Interviewer: The target is a DUF1641 domain-containing protein from Nocardiopsaceae.

Target sequence: MSSSSDGSTDGTTPAPDAPDHVKRTAIDLIEAYADRNRQELDEVVPRAADDVEAVTSELKVIAAFLGRRVQQTGVVWKPADSREAVARMVAEMLPPELEFAVSTAWEAHSVGEEEAAERFTRGDPMVYVHMLAAFGAAIGLAVYKRAELLSTLRQVTGLSE

Starting binder: MTKEEIIDALDAMQDALEDGDDDAASAIIRAALEAFDEWEDEDDDEFLERQYEILRRYSRRLQ

Designer: All structures and binding effects here are predictions from modelled interfaces, not measurements.

Interviewer: What's the verdict on changing the binder's arginine 50 to isoleucine?

Designer: Unfavourable, with weaker predicted binding. Arg50, in helix 3, lies against the target's Glu107 and the like-charged Arg83. The mutant has no reliable placement, so contacts can't explain the loss.

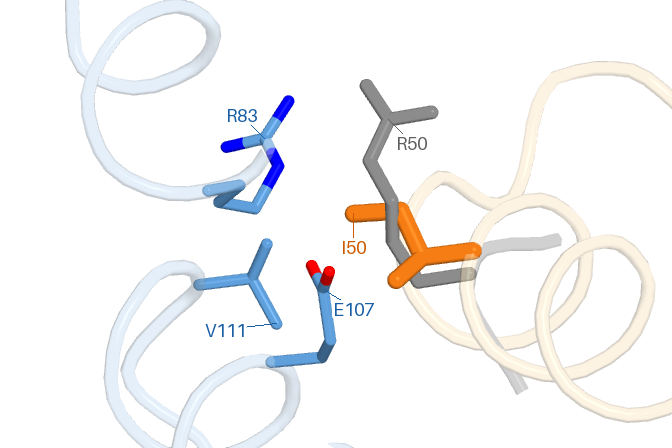
Arginine 50 to isoleucine near Arg83, Glu107 and Val111, with the old side chain gray, the new one orange and target residues blue. Dashes in these pictures mark polar contacts in a single prediction; only those that persist from model to model count as bonds in the text.

Interviewer: Is glutamine 14 to histidine, in helix 1, an upgrade?

Designer: Yes, a predicted upgrade, and we keep it. Glutamine hydrogen-bonds to the target's backbone at Glu97 and Ala101. Histidine bonds to Thr104 instead, keeps the packing against Phe100, Ala101 and Arg122, and adds Phe120. A polar ring probably suits this partly aromatic surface.

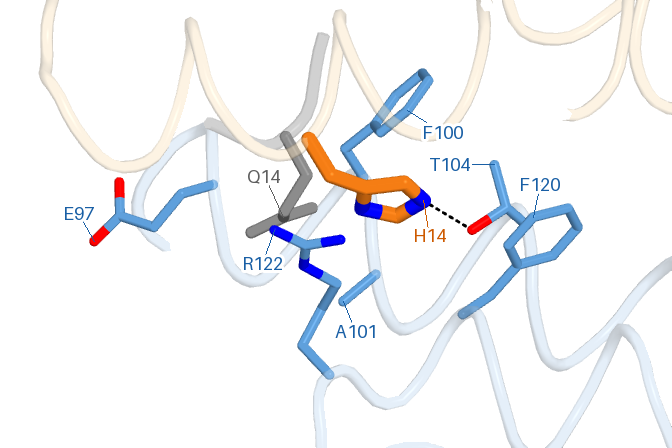
Glutamine 14 to histidine among the target's Phe100, Ala101, Thr104, Phe120 and Arg122.

Interviewer: After aspartate 11 to valine, does the binder attach better?

Designer: No, it's predicted to attach far less well. This helix 1 aspartate forms a salt bridge with the target's Arg119. Valine touches Arg119 and Phe120, but nonpolar contact apparently can't replace the charge pairing.

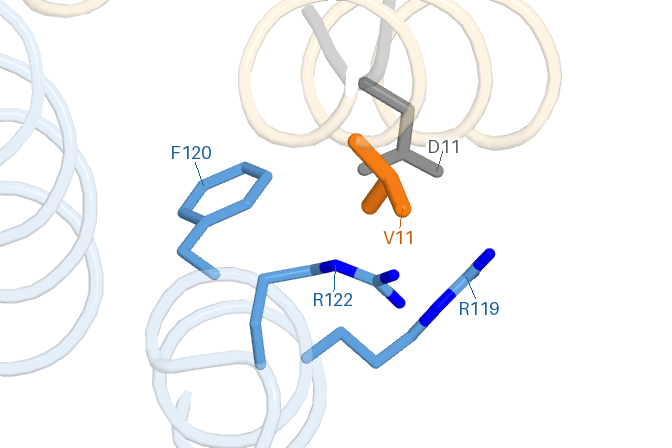
Aspartate 11 to valine beside the target's Arg119, Phe120 and Arg122.

Interviewer: Characterise the effect of phenylalanine 47 to tryptophan.

Designer: Unfavourable: modelled binding suffers. Phe47, in helix 3, nestles among the target's Ala108, Val111, Glu113, Ala116 and Phe120. Tryptophan misses Phe120, and the binder's Glu46 loses the target's Val111. The larger ring seems to fit poorly.

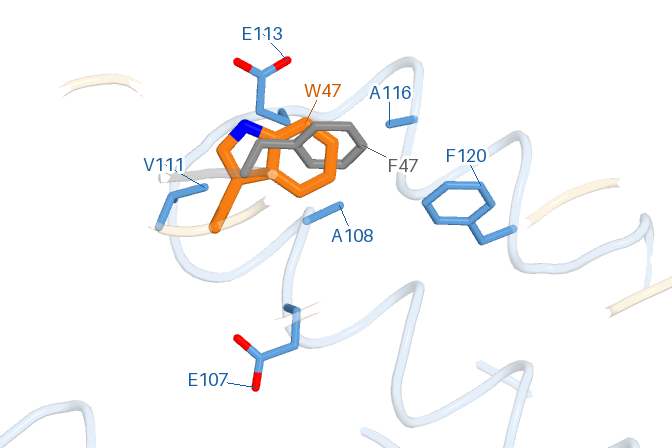
Phenylalanine 47 to tryptophan among the target's Ala108, Val111, Glu113, Ala116 and Phe120.

Interviewer: Predict the consequence of glutamine 51 to threonine with tyrosine 58 to asparagine, both in helix 3.

Designer: Probably weaker engagement. Gln51 hydrogen-bonds to the backbone of the target's Thr104, while threonine makes no lasting contact. Tyr58 bonds to the target's Pro96, Glu99 and Phe100, while asparagine only rests against Phe100. Either shortened side chain could be responsible.

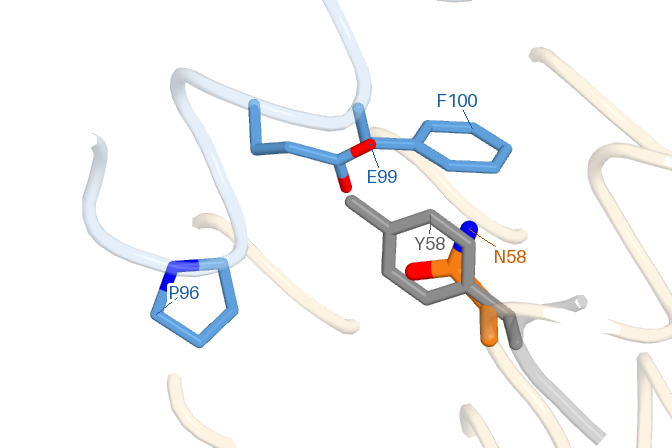
Tyrosine 58 to asparagine near the target's Pro96, Glu99 and Phe100.

Interviewer: What's the verdict on aspartate 15 to phenylalanine?

Designer: Very unfavourable, with much weaker predicted binding. The ring still touches the target's Arg122, but aspartate's salt bridge to it is gone. Helix 1 appears to need negative charge here, as at position 11.

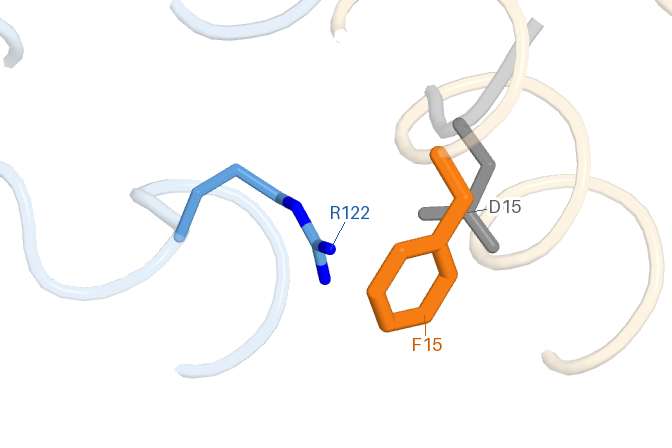
Aspartate 15 to phenylalanine beside the target's Arg122.

Interviewer: Is leucine 55 to phenylalanine with arginine 57 to valine an upgrade?

Designer: No, a large predicted downgrade. In helix 3, Leu55 leans on the target's Phe100, and Arg57 just grazes its Ala87. The mutant's position is too uncertain to read new contacts, and neither change can be singled out.

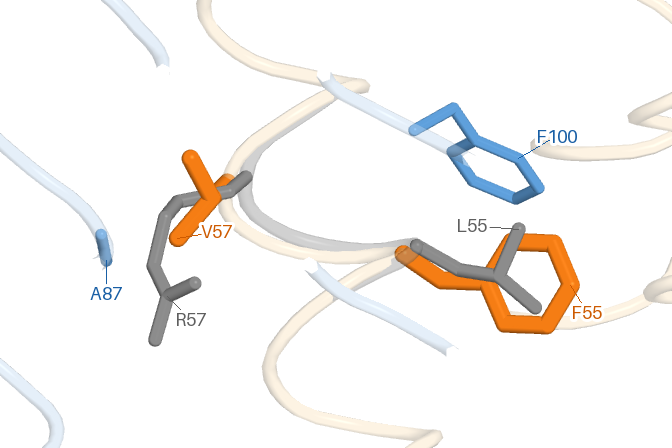
Leucine 55 to phenylalanine and arginine 57 to valine, with the target's Ala87 and Phe100.

Interviewer: With histidine 14 and leucine 17 both changed to isoleucine, does it attach better?

Designer: No, far less well in the prediction, with no dependable binding arrangement. Leu17, a helical turn beyond His14, covers the target's Pro96, Glu97 and Phe100. Isoleucine can't make histidine's bond to the target's Thr104, and branching near the backbone may disturb either position.

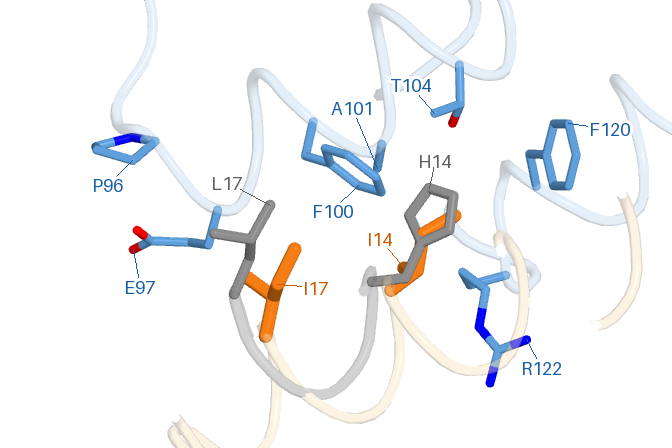
Histidine 14 and leucine 17 to isoleucine near the target's Pro96, Glu97, Phe100 and Thr104.

Interviewer: Characterise the effect of glutamate 18 to tyrosine with arginine 61 to lysine.

Designer: Unfavourable: computed binding suffers. In helix 1, tyrosine keeps glutamate's contact with the target's Glu97 but loses its salt bridge to Arg122. In helix 3, lysine preserves arginine's bridge to the target's Glu99. That suggests position 18 is the problem, though it isn't tested alone.

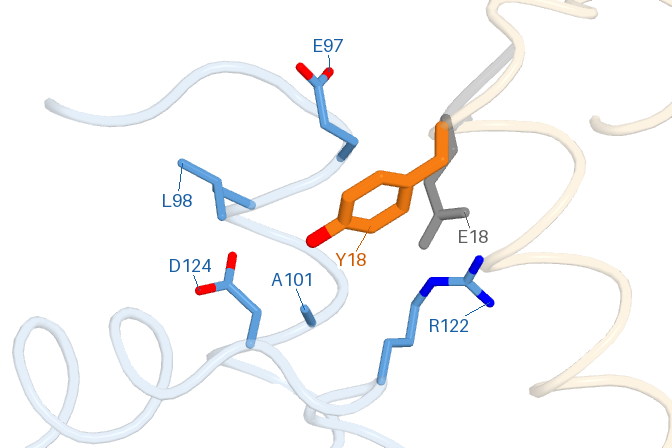
Glutamate 18 to tyrosine near the target's Glu97 and Arg122.

Interviewer: Predict the consequence of tyrosine 58 to phenylalanine.

Designer: Probably stronger engagement, making this the best design so far. Tyrosine's hydrogen bonds disappear, yet the ring sits against the target's Pro96, Glu99 and Phe100. Packing seems to be what counts, and the hydroxyl's bonds may not repay the cost of shedding water.

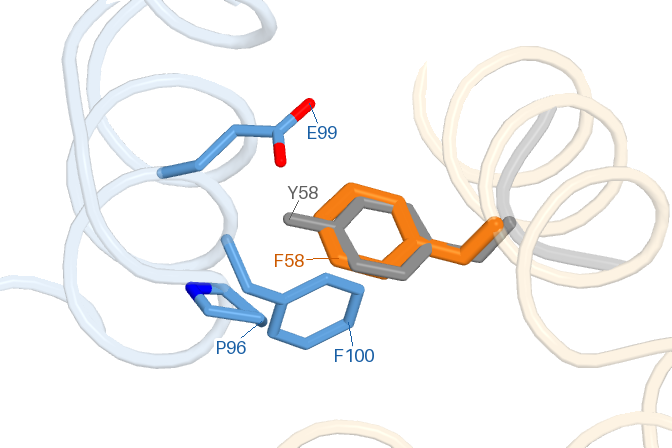
Tyrosine 58 to phenylalanine against the target's Pro96, Glu99 and Phe100.

Interviewer: What's the verdict on leucine 10 to valine with isoleucine 54 to glutamate?

Designer: Very unfavourable, with much weaker modelled binding. In helix 1, valine keeps leucine's contact with the target's Phe120 and adds Phe100 and Thr104. In helix 3, Ile54 spans the target's Phe100, Ser103, Thr104 and Glu107. Glutamate bonds to Ser103 but loses Phe100 and Thr104, and brings negative charge beside Glu107. Repulsion is plausible, though both changes could contribute.

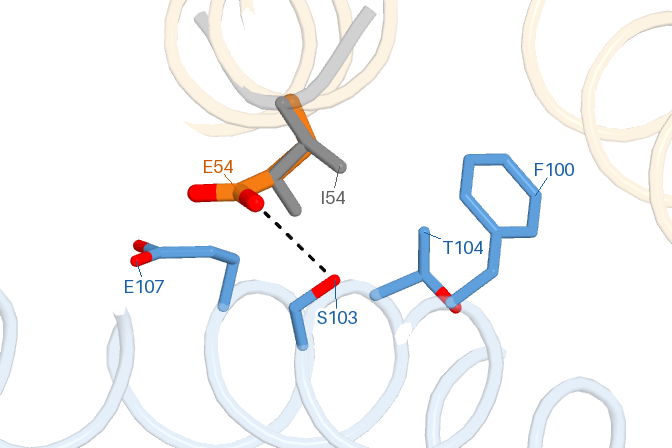
Isoleucine 54 to glutamate among the target's Phe100, Ser103, Thr104 and Glu107.

Interviewer: Is isoleucine 54 to valine an upgrade?

Designer: No, a predicted sidegrade, so isoleucine stays. Valine loses the target's Thr104 but holds Phe100, Ser103 and Glu107. A slightly smaller nonpolar group seems sufficient.

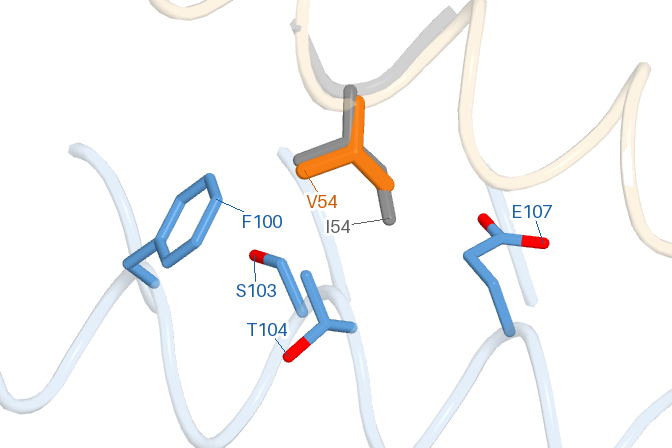
Isoleucine 54 to valine among the target's Phe100, Ser103, Thr104 and Glu107.

Interviewer: After arginine 50 to methionine with leucine 55 to alanine, does it attach better?

Designer: No, it's expected to attach far less well, and its placement is unresolved. In the best design so far, Arg50 forms a salt bridge with the target's Glu107 and touches Arg83 and Val111. Methionine lacks that charge, and alanine may fall short of the target's Phe100, but their effects can't be separated.

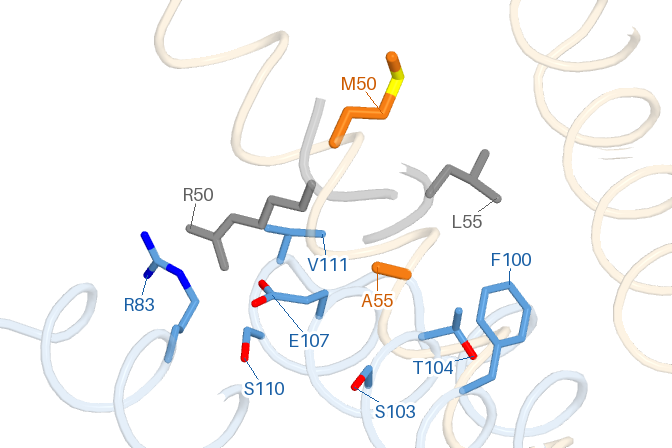
Arginine 50 to methionine and leucine 55 to alanine, laid onto the earlier design's pose near the target's Arg83, Phe100, Glu107 and Val111.

Interviewer: Characterise the effect of arginine 50 to leucine.

Designer: Neutral: predicted binding is essentially unaltered, and we keep arginine. Leucine touches only the target's Glu107. Losing the salt bridge may be offset by relieving repulsion from the target's Arg83. That leaves isoleucine's earlier loss unexplained, although it came in a different background.

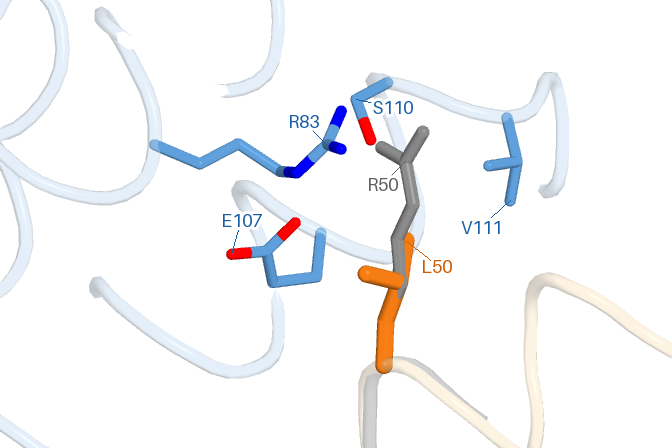
Arginine 50 to leucine near the target's Arg83, Glu107 and Val111.

Interviewer: Predict the consequence of isoleucine 54 to histidine with phenylalanine 58 to asparagine.

Designer: Probably much weaker engagement, with no trustworthy placement. Both original side chains pack against the target's Phe100. Making both polar may spoil that hydrophobic patch, but I can't divide the blame.

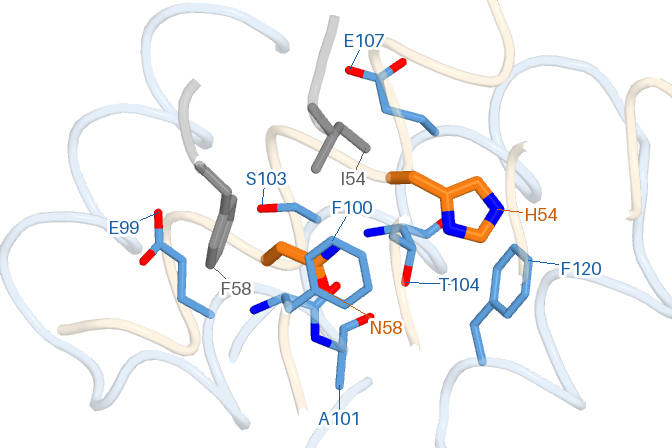
Isoleucine 54 to histidine and phenylalanine 58 to asparagine, laid onto the earlier design's pose near the target's Glu99, Phe100 and Thr104.

Interviewer: What's the verdict on phenylalanine 47 to tryptophan with phenylalanine 58 to leucine?

Designer: Very unfavourable, with much weaker predicted binding. Tryptophan retains only the target's Ala108 and Val111, while leucine keeps Pro96 and Phe100 but loses Glu99. The binder's Arg57 gains a salt bridge to the target's Glu84, apparently too little to compensate. Tryptophan is already unfavourable alone, and leucine's share is uncertain.

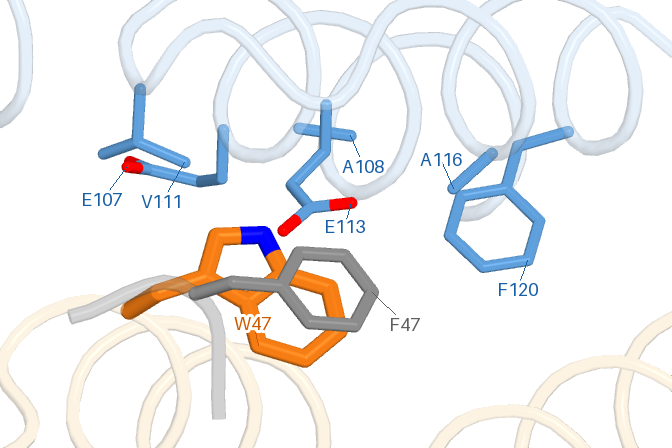
Phenylalanine 47 to tryptophan near the target's Ala108, Val111, Ala116 and Phe120.

Interviewer: Is arginine 50 to asparagine an upgrade?

Designer: No, another predicted sidegrade, which isn't kept. Asparagine replaces the salt bridge to the target's Glu107 with a hydrogen bond, and no longer touches Arg83 or Val111. As with leucine, positive charge seems dispensable.

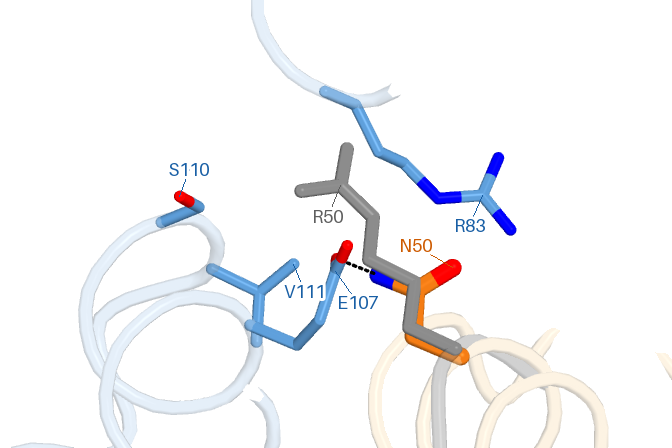
Arginine 50 to asparagine near the target's Arg83, Glu107 and Val111.

Interviewer: After aspartate 45 to serine with arginine 61 to methionine, does it attach better?

Designer: Yes, it's predicted to attach better, and both helix 3 changes carry forward. Neither residue at 45 makes steady contact with the target. Methionine gives up arginine's salt bridge to the target's Glu99 and only brushes Pro96 and Glu99. The contacts don't explain the gain, and neither change can take the credit alone.

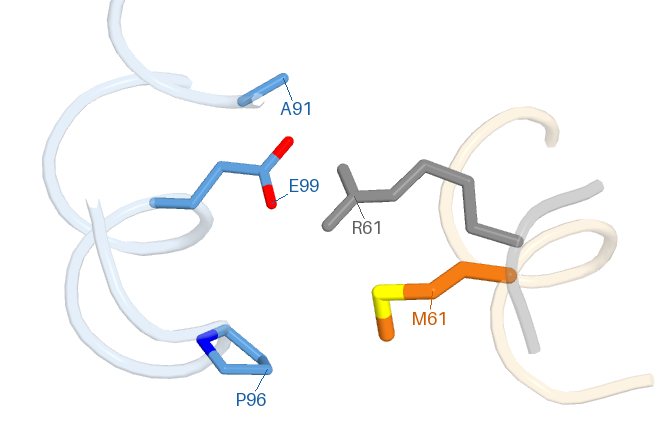
Arginine 61 to methionine near the target's Pro96 and Glu99.

Interviewer: Characterise the effect of alanine 24 to leucine with isoleucine 54 to valine.

Designer: Neutral: modelled binding is about the same, so neither is kept. Position 24, in helix 2, has no lasting target contact either way. Valine again loses only Thr104 among isoleucine's target partners.

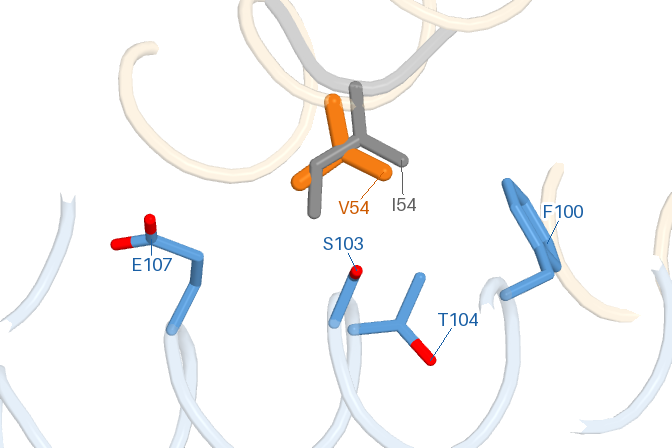
Isoleucine 54 to valine beside the target's Phe100, Ser103, Thr104 and Glu107.

Interviewer: Which design is best overall?

Designer: The one combining glutamine 14 to histidine, aspartate 45 to serine, tyrosine 58 to phenylalanine and arginine 61 to methionine. It has a confidently modelled interface and is predicted to bind far better than the starting design.

Final binder: MTKEEIIDALDAMHDALEDGDDDAASAIIRAALEAFDEWEDEDDSEFLERQYEILRRFSRMLQ

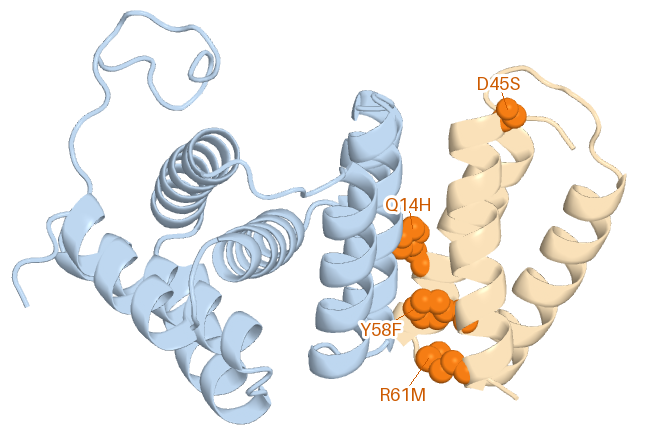
The final complex, with the target pale blue, the binder pale orange and the side chains that differ from the start as orange spheres.

Interviewer: What does this target want from a binder?

Designer: The predictions favour close packing around the target's Phe100 and Phe120, flanked by charge pairs. On binder helix 1, that means histidine at 14, bonding to the target's Thr104, and acidic side chains at 11, 15 and probably 18, facing its Arg119 and Arg122. On helix 3, they favour phenylalanine at 47 and 58, and isoleucine or valine at 54. The binder's Leu10, Leu17, Gln51 and Leu55 seem worth keeping, though they only change in paired mutants. Position 50 accepts arginine, leucine or asparagine, and the salt bridge from 61 appears optional.

The predictions argue against trading those helix 1 acids for hydrophobic residues, and against tryptophan at 47 or isoleucine at 50. Less certainly, they also argue against charged or polar replacements at 54 and a small polar residue at 58.